The binder covers a largely helical surface of a DUF1380 domain-containing protein from Erwiniaceae. One part of this surface mixes acidic side chains with nonpolar ones, and another lies near the C-terminus, where a short loop runs between helices. The binder is a 93-residue miniprotein with four helices. Every effect reported here comes from evaluating a modelled complex, so neither structures nor outcomes are measured.

Target sequence: MYGTVNTLCARLLQRHNADEMISLIIWTKEDVLAVLDDDSVTEAQAAEILAQIEGIDGYHEYGVGEETLRAMLENVRESARAEREVRVTAGTLERIARLAGEYIRREEAEGGEGAARRHFPLELDALEAVRKLVM

Starting binder sequence: GRDEALRTAEELKRLIRKIKDRRLRHAALVVLEQTTNKFENGRISPGHFYESLVRIAESLLDRLRRRGADDDDIRVAREVERYARAAYRRFLR

Structure prediction before any mutation:
Amino acid sequence: MYGTVNTLCARLLQRHNADEMISLIIWTKEDVLAVLDDDSVTEAQAAEILAQIEGIDGYHEYGVGEETLRAMLENVRESARAEREVRVTAGTLERIARLAGEYIRREEAEGGEGAARRHFPLELDALEAVRKLVM
Amino acid sequence: GRDEALRTAEELKRLIRKIKDRRLRHAALVVLEQTTNKFENGRISPGHFYESLVRIAESLLDRLRRRGADDDDIRVAREVERYARAAYRRFLR
């Protein structure tokens, strides 16, 4: 479970008898930062990782090790990079679009009509959008 | 289509759980769940989903080898890789 202290306290009382003996392993943003021990990790990245810990299968049984937090950090960073806007020349983008178009034609030749849409719908949408801008 | 892709991910989770190295097992399961969530939310294409499953299997095997994992874990990780590659080949047909 993930949330504010007040929310989690309420949820514990809903799931457990007040006299039930339990053991808790509590993670904070500071714990994520400490395990990663990497000055380049921002508090925002650590907070996003923290929010995702609840979804980890078996984390209560096995704990969360450095290898797991590294994988989560890389995923968070990849998502952030993908959302960045960058400036590219139209010529550079056009060259990339032509190569992508060759790949799409090859997919259609090998997989038959509709293969590109089935396999890579998001990339085909992106290619179409780029073509409207530069071609 | 989508149902088969999700069944592939569930079978990979089942196979990965046989890995005895707890930290590498757990890391692989985390990456697999993150990747599956991206696919379910429409963030990655089916082709890239299957490519990612293969990469997860390859990374797990490579990391187990670097840690000197026993033969049982290597055998299971190779099975994970074979299953992921077979699923991708079927998808591309």

In the starting model, binder helix 2 runs along the target from Y62 to E78, while the loop leading into helix 3 and the end of helix 4 meet target residues H119 to E123. Each variant is built on, and compared with, the best design so far, called the incumbent.

Predicted affinity for the K38H+G42F variant goes down. In the starting design, K38 on helix 2 hydrogen-bonds to target N75 and forms a salt bridge with target E78, while loop residue G42 only grazes target L122. The variant has no reliable pose. Histidine is shorter than lysine and mostly neutral, so it probably cannot maintain the salt bridge, although a bulky replacement for glycine may also strain the loop.

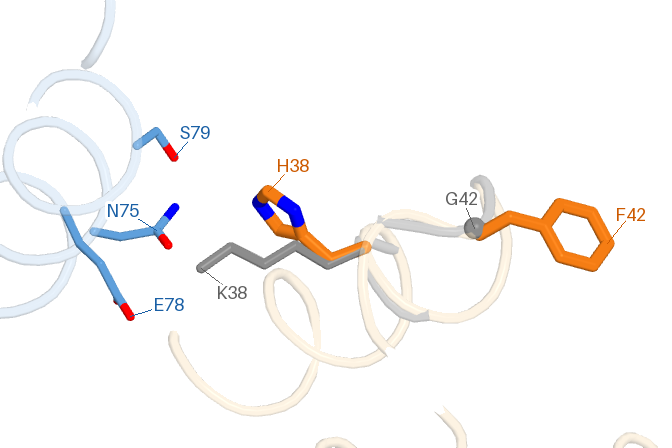
K38H+G42F laid onto the earlier design's pose near target N75, E78 and S79, with old side chains gray, new ones orange and target residues blue. Dashes in these pictures mark polar contacts in a single prediction; some don't hold up in repeat predictions, and the text doesn't count them.

R43K+G47A registers as a possible neutral change in predicted affinity, and the starting design stays. Binder loop position 43 remains marginal to the interface. At the start of helix 3, G47 makes a backbone hydrogen bond with target H119, whereas A47 rests against target F120. Binder R23, L24 and A27 gain packing around target E67 and T68, but other contacts lapse, including the salt bridge from binder R17 to target D57. Gains and losses appear to cancel.

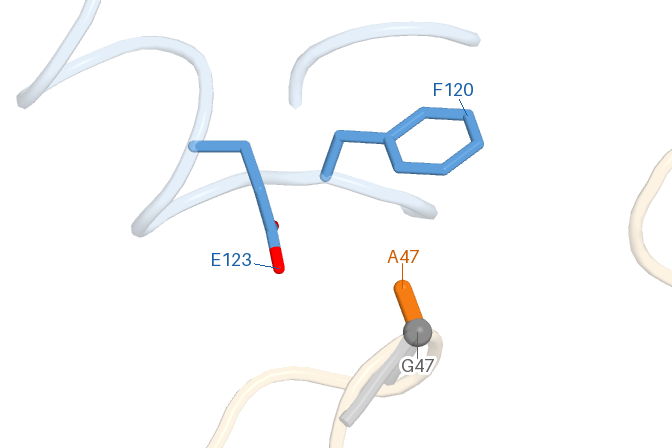
G47A near target F120 and E123, with the old binder laid onto the new pose.

With P46F+R63I, the binder is predicted to grip the target less well, and its placement becomes uncertain. P46 opens helix 3 and lies against target P121, while R63, further along that helix, only brushes target E67. Proline suits the first turn of a helix and offers a compact nonpolar surface, so its loss is a plausible cause. Removing a positive charge near the target's glutamate could also contribute.

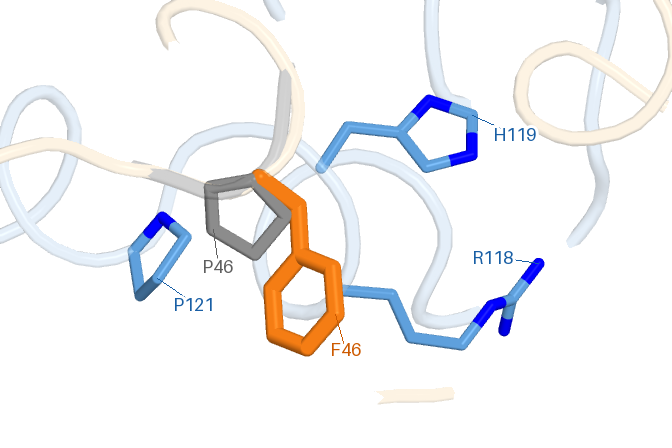
P46F laid onto the earlier design's pose beside target R118, H119 and P121.

The complex with the R22P+A27G variant is predicted to bind less tightly than the incumbent. Both mutations fall in helix 2, where R22 lies against target Y62 and A27 against target E67. No dependable pose emerges. Proline removes a long side chain from the tyrosine and glycine makes a helix more flexible, but the two effects cannot be separated here.

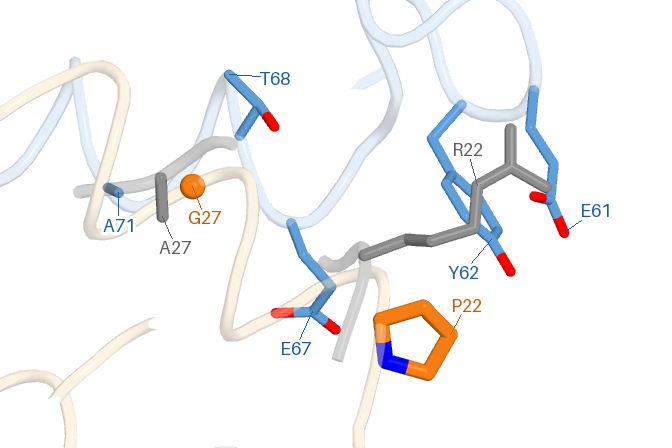
R22P+A27G with target Y62, E67, T68 and A71.

Upon R17K+K38E, the complex is expected to form less readily, and the model settles on no clear arrangement. On helix 1, R17K keeps the charge that pairs with target D57. K38E, however, puts an acid where the binder's lysine paired with target E78, and repulsion is the likelier explanation. Both replacements of K38 accompany a loss, which suggests that its positive charge matters, though neither is tested alone.

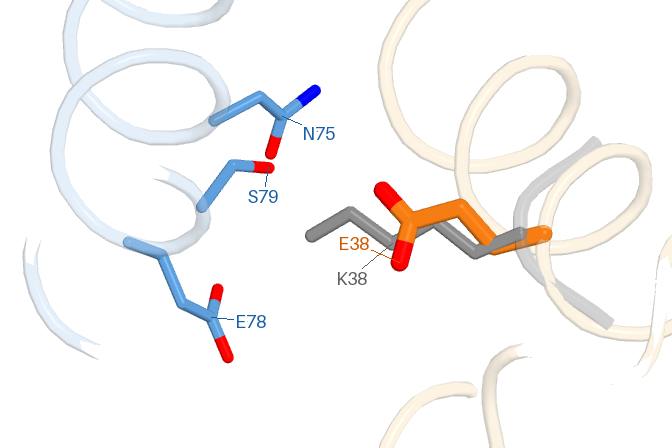
K38E facing target N75, E78 and S79.

Predicted affinity for the H26N+F91L variant stays about the same, and neither mutation is kept. On helix 2, H26 touches target I56 and hydrogen-bonds to target T68 and the backbone of D57. The smaller N26 instead lies against target Y62 and bonds to its backbone. On helix 4, L91 preserves both the packing and the backbone hydrogen bond of F91 with target H119. Binder S45 loses its bond to the backbone of target L122, but the substitute contacts seem sufficient.

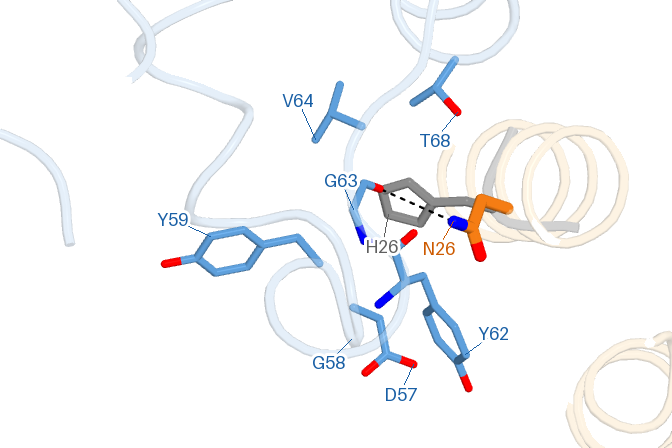
H26N among target D57, Y62, G63 and T68.

H26Y+Q34K signals a possible loss of predicted affinity. The variant cannot be placed with confidence, so only the old contacts offer guidance. Tyrosine may be too large for the space by target I56, D57 and T68 that accommodates histidine or asparagine. Further along binder helix 2, Q34 rests on target M72 and N75, and lysine would bring a charge against the nonpolar methionine. Either mutation could be responsible.

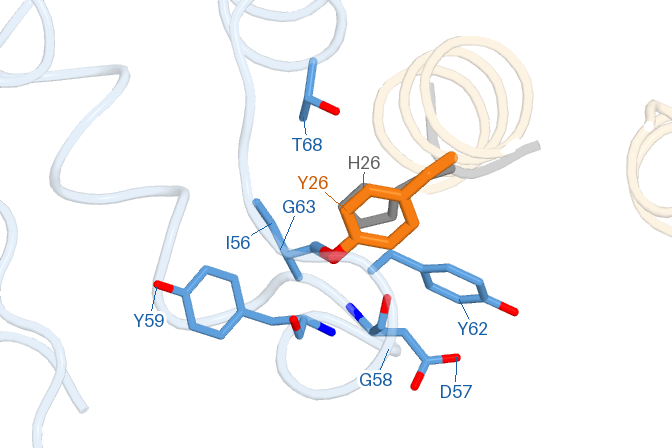
H26Y with target I56, D57, Y62 and T68.

With V31H+P46T, the modelled binder holds the target less well and again lacks a well-defined pose. V31 on helix 2 makes only glancing contact with target A71, and a larger, polar histidine may crowd that spot. P46T removes the ring that meets target P121. This second loss involving binder P46 is consistent with a preference for proline, without establishing it.

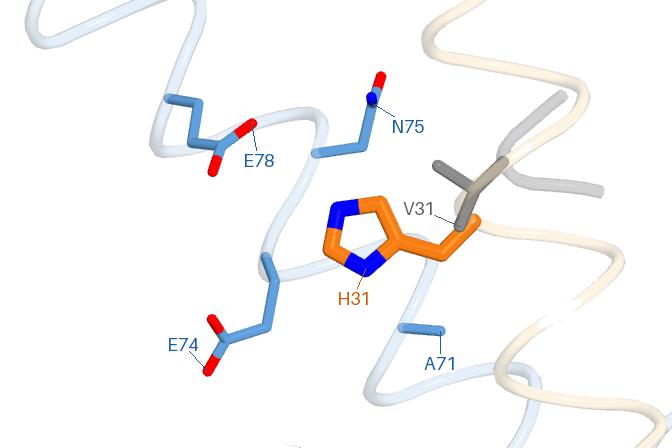
V31H near target A71, E74, N75 and E78.

The R2E+Q34F variant is predicted to bind far more tightly and becomes the incumbent. Position 2, on helix 1, has no persistent target contact with either side chain. F34 meets target M72 and N75 just as Q34 does, but presents a broad aromatic face, a good partner for methionine. Better nonpolar burial probably explains the gain, despite binder V30 losing contact with target T68, although an indirect effect of R2E cannot be excluded.

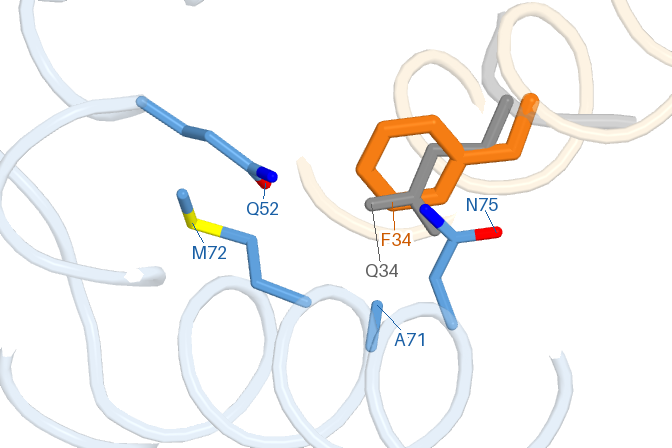
Q34F with target Q52, A71, M72 and N75.

Upon R23D+E33Q, the complex is expected to form more readily, and both helix 2 mutations are carried forward. R23 simply lies against target E67, whereas D23 also touches target G65 and hydrogen-bonds to the backbone of E67. Aspartate is well suited to accepting such a bond near the start of a helix, which may outweigh its proximity to the negative E67 side chain. Binder R63 now forms a salt bridge with that glutamate, and S45 gains contact with target P121, while H26 leaves target I56. Position 33 has no lasting contact before or after, but neutralizing it may help near an acidic surface.

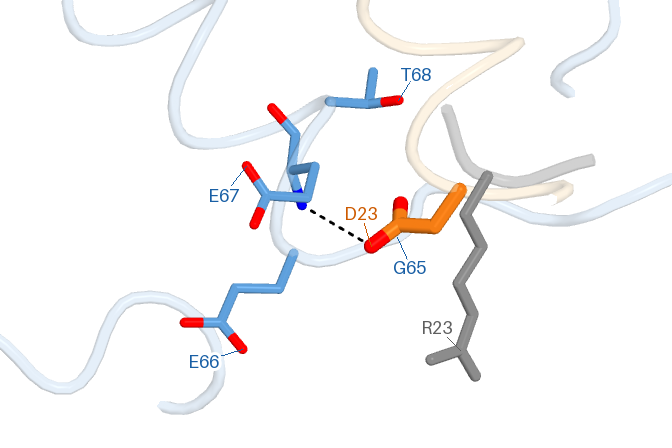
R23D beside target G65, E66, E67 and T68.

Predicted affinity for the A27G+R67K variant is essentially unchanged, so the incumbent remains. A27 touches target E67 and makes a backbone hydrogen bond to target T68, whereas G27 only skims this surface. On helix 3, binder K67 fails to keep the salt bridge from R67 to target E67. Binder V30 gains packing on target A71, which may offset these losses and that of the contact between binder D23 and target G65.

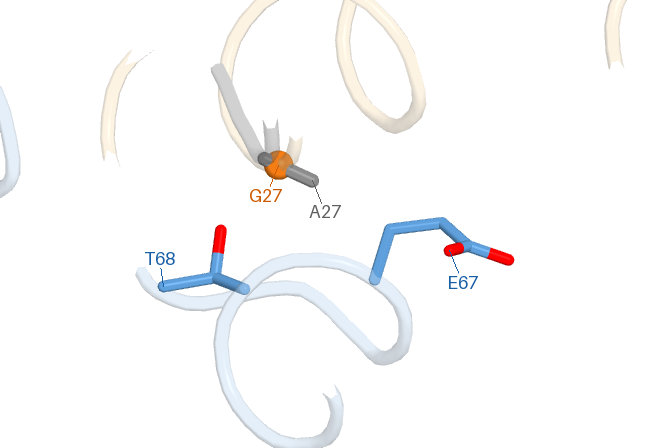
A27G opposite target E67 and T68.

V31A+S52K stands out as a possible gain in predicted affinity and is adopted. Alanine gives up the faint contact of binder V31 with target A71. On helix 3, S52 has no regular partner, but the longer, positive K52 forms a salt bridge with target E78. Binder Q33 also comes to rest on target D57. The new charge pair is the most evident explanation, though the smaller residue at 31 may contribute.

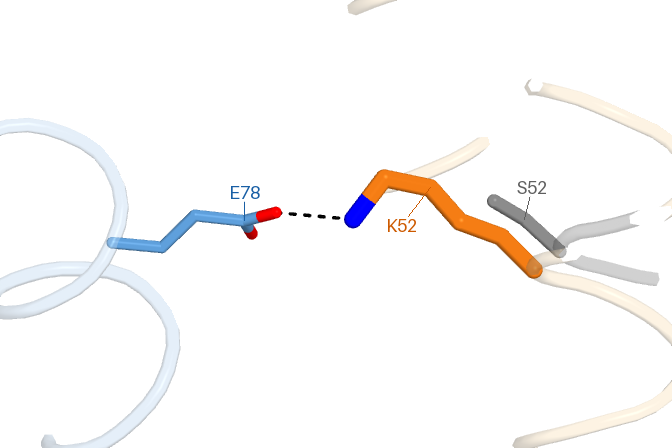
S52K with target E78.

With R25M+A27G, the binder is predicted to grip the target better, and this variant takes over as incumbent. On helix 2, R25 scarcely reaches target Y62, whereas M25 lays its flexible nonpolar chain against it. G27 again trades packing on target E67 for light contact, and binder V30 again gains target A71, perhaps because the helix can sit closer. Since A27G has now appeared in a loss, a tie and a gain, its partner mutations or the background probably decide the outcome, which here points to M25.

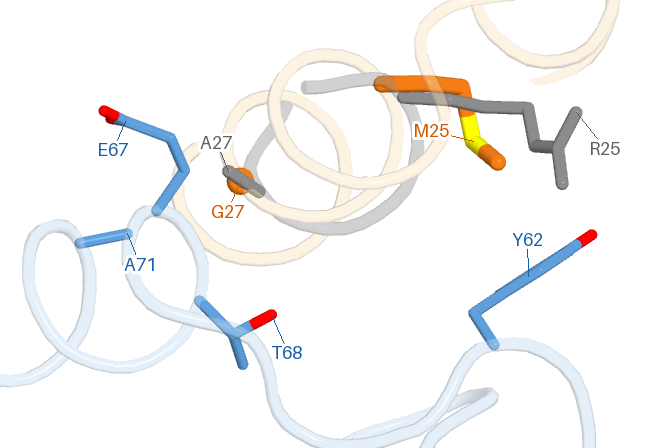
R25M+A27G with target Y62, E67, T68 and A71.

The complex with the R43K+S45T variant is predicted to bind far less tightly than the incumbent. Loop position 43 grazes target L122 either way. Binder S45, just before helix 3, nestles against target F120 and P121 and hydrogen-bonds to E123 and the backbone of L122. T45 retains a hydroxyl yet makes neither bond, merely touching L122 and E123, and binder G47 loses its backbone bond to target H119. The added methyl group probably does not fit, particularly as R43K was tolerated in an earlier variant.

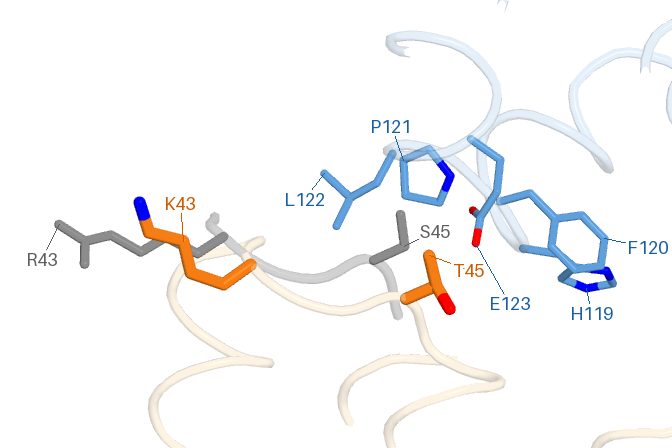
R43K+S45T beside target residues H119 to E123.

Upon V30P+R43K, the complex is expected to form less readily. K43 remains peripheral. In the middle of helix 2, V30 contacts target I56 and A71, whereas P30 keeps only I56. Binder H26 loses its bonds to the backbone of target D57 and G63 while gaining one to T68, and binder D23 leaves target G65. Proline cannot donate a helical hydrogen bond, so distortion of the preceding turn is a reasonable inference.

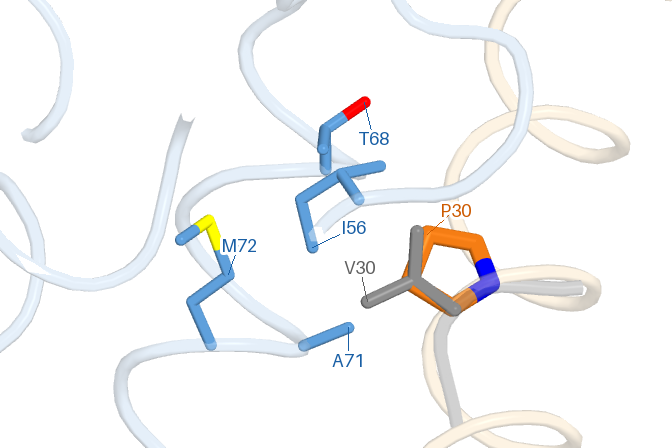
V30P with target I56, T68, A71 and M72.

Predicted affinity for the S45V+R63K variant falls sharply. K63 preserves the salt bridge from helix 3 to target E67, but V45, branched and without a hydroxyl, has no stable target contact. Binder P46 also loses target P121, and binder G47 and F91 lose their respective backbone bond and packing with target H119. Together with the threonine result, this suggests that position 45 must be both small and able to hydrogen-bond.

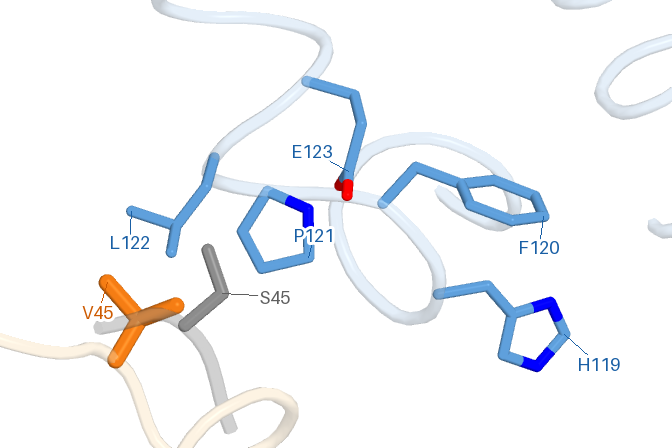
S45V near target residues H119 to E123.

The best design overall carries R2E+R23D+R25M+A27G+V31A+E33Q+Q34F+S52K. It has a confidently modelled interface and is predicted to bind far better than the starting design.

Final binder sequence: GEDEALRTAEELKRLIRKIKDRDLMHGALVALQFTTNKFENGRISPGHFYEKLVRIAESLLDRLRRRGADDDDIRVAREVERYARAAYRRFLR

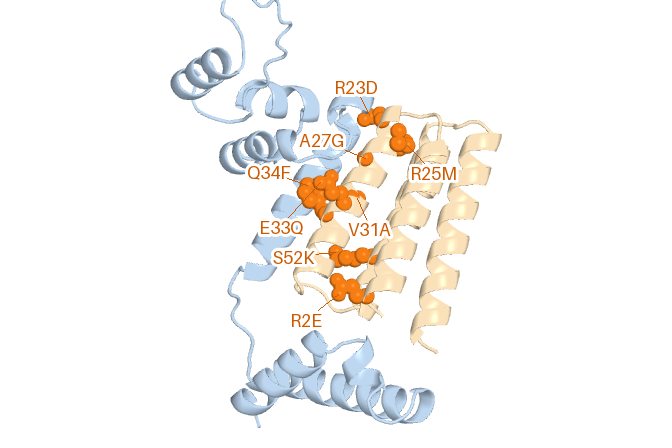
The final complex, with the target pale blue, the binder pale orange and side chains that differ from the start as orange spheres.

The predictions favor a binder that engages both parts of this surface, although paired mutations leave individual contributions inferred. Along binder helix 2, they favor nonpolar side chains: an aromatic at 34 against target I56, M72 and N75, methionine at 25 beside target Y62, and valine at 30 against target I56 and A71. Binder position 23 suits a short acceptor for the backbone of target E66 and E67, position 26 a polar residue of modest size, and positions 27 and 31 accept small ones. Positive charges are favored at binder 38 and 52 for target E78, and at binder 63 and 67 for target E67. At the C-terminal patch, the predictions favor serine at binder 45, followed by proline and a small residue, with nonpolar side chains at 91 and 92 against target H119. They weigh against proline in helix 2, loss of the positive charge at 38, a bulky residue at 26 and, most strongly, a branched side chain at 45.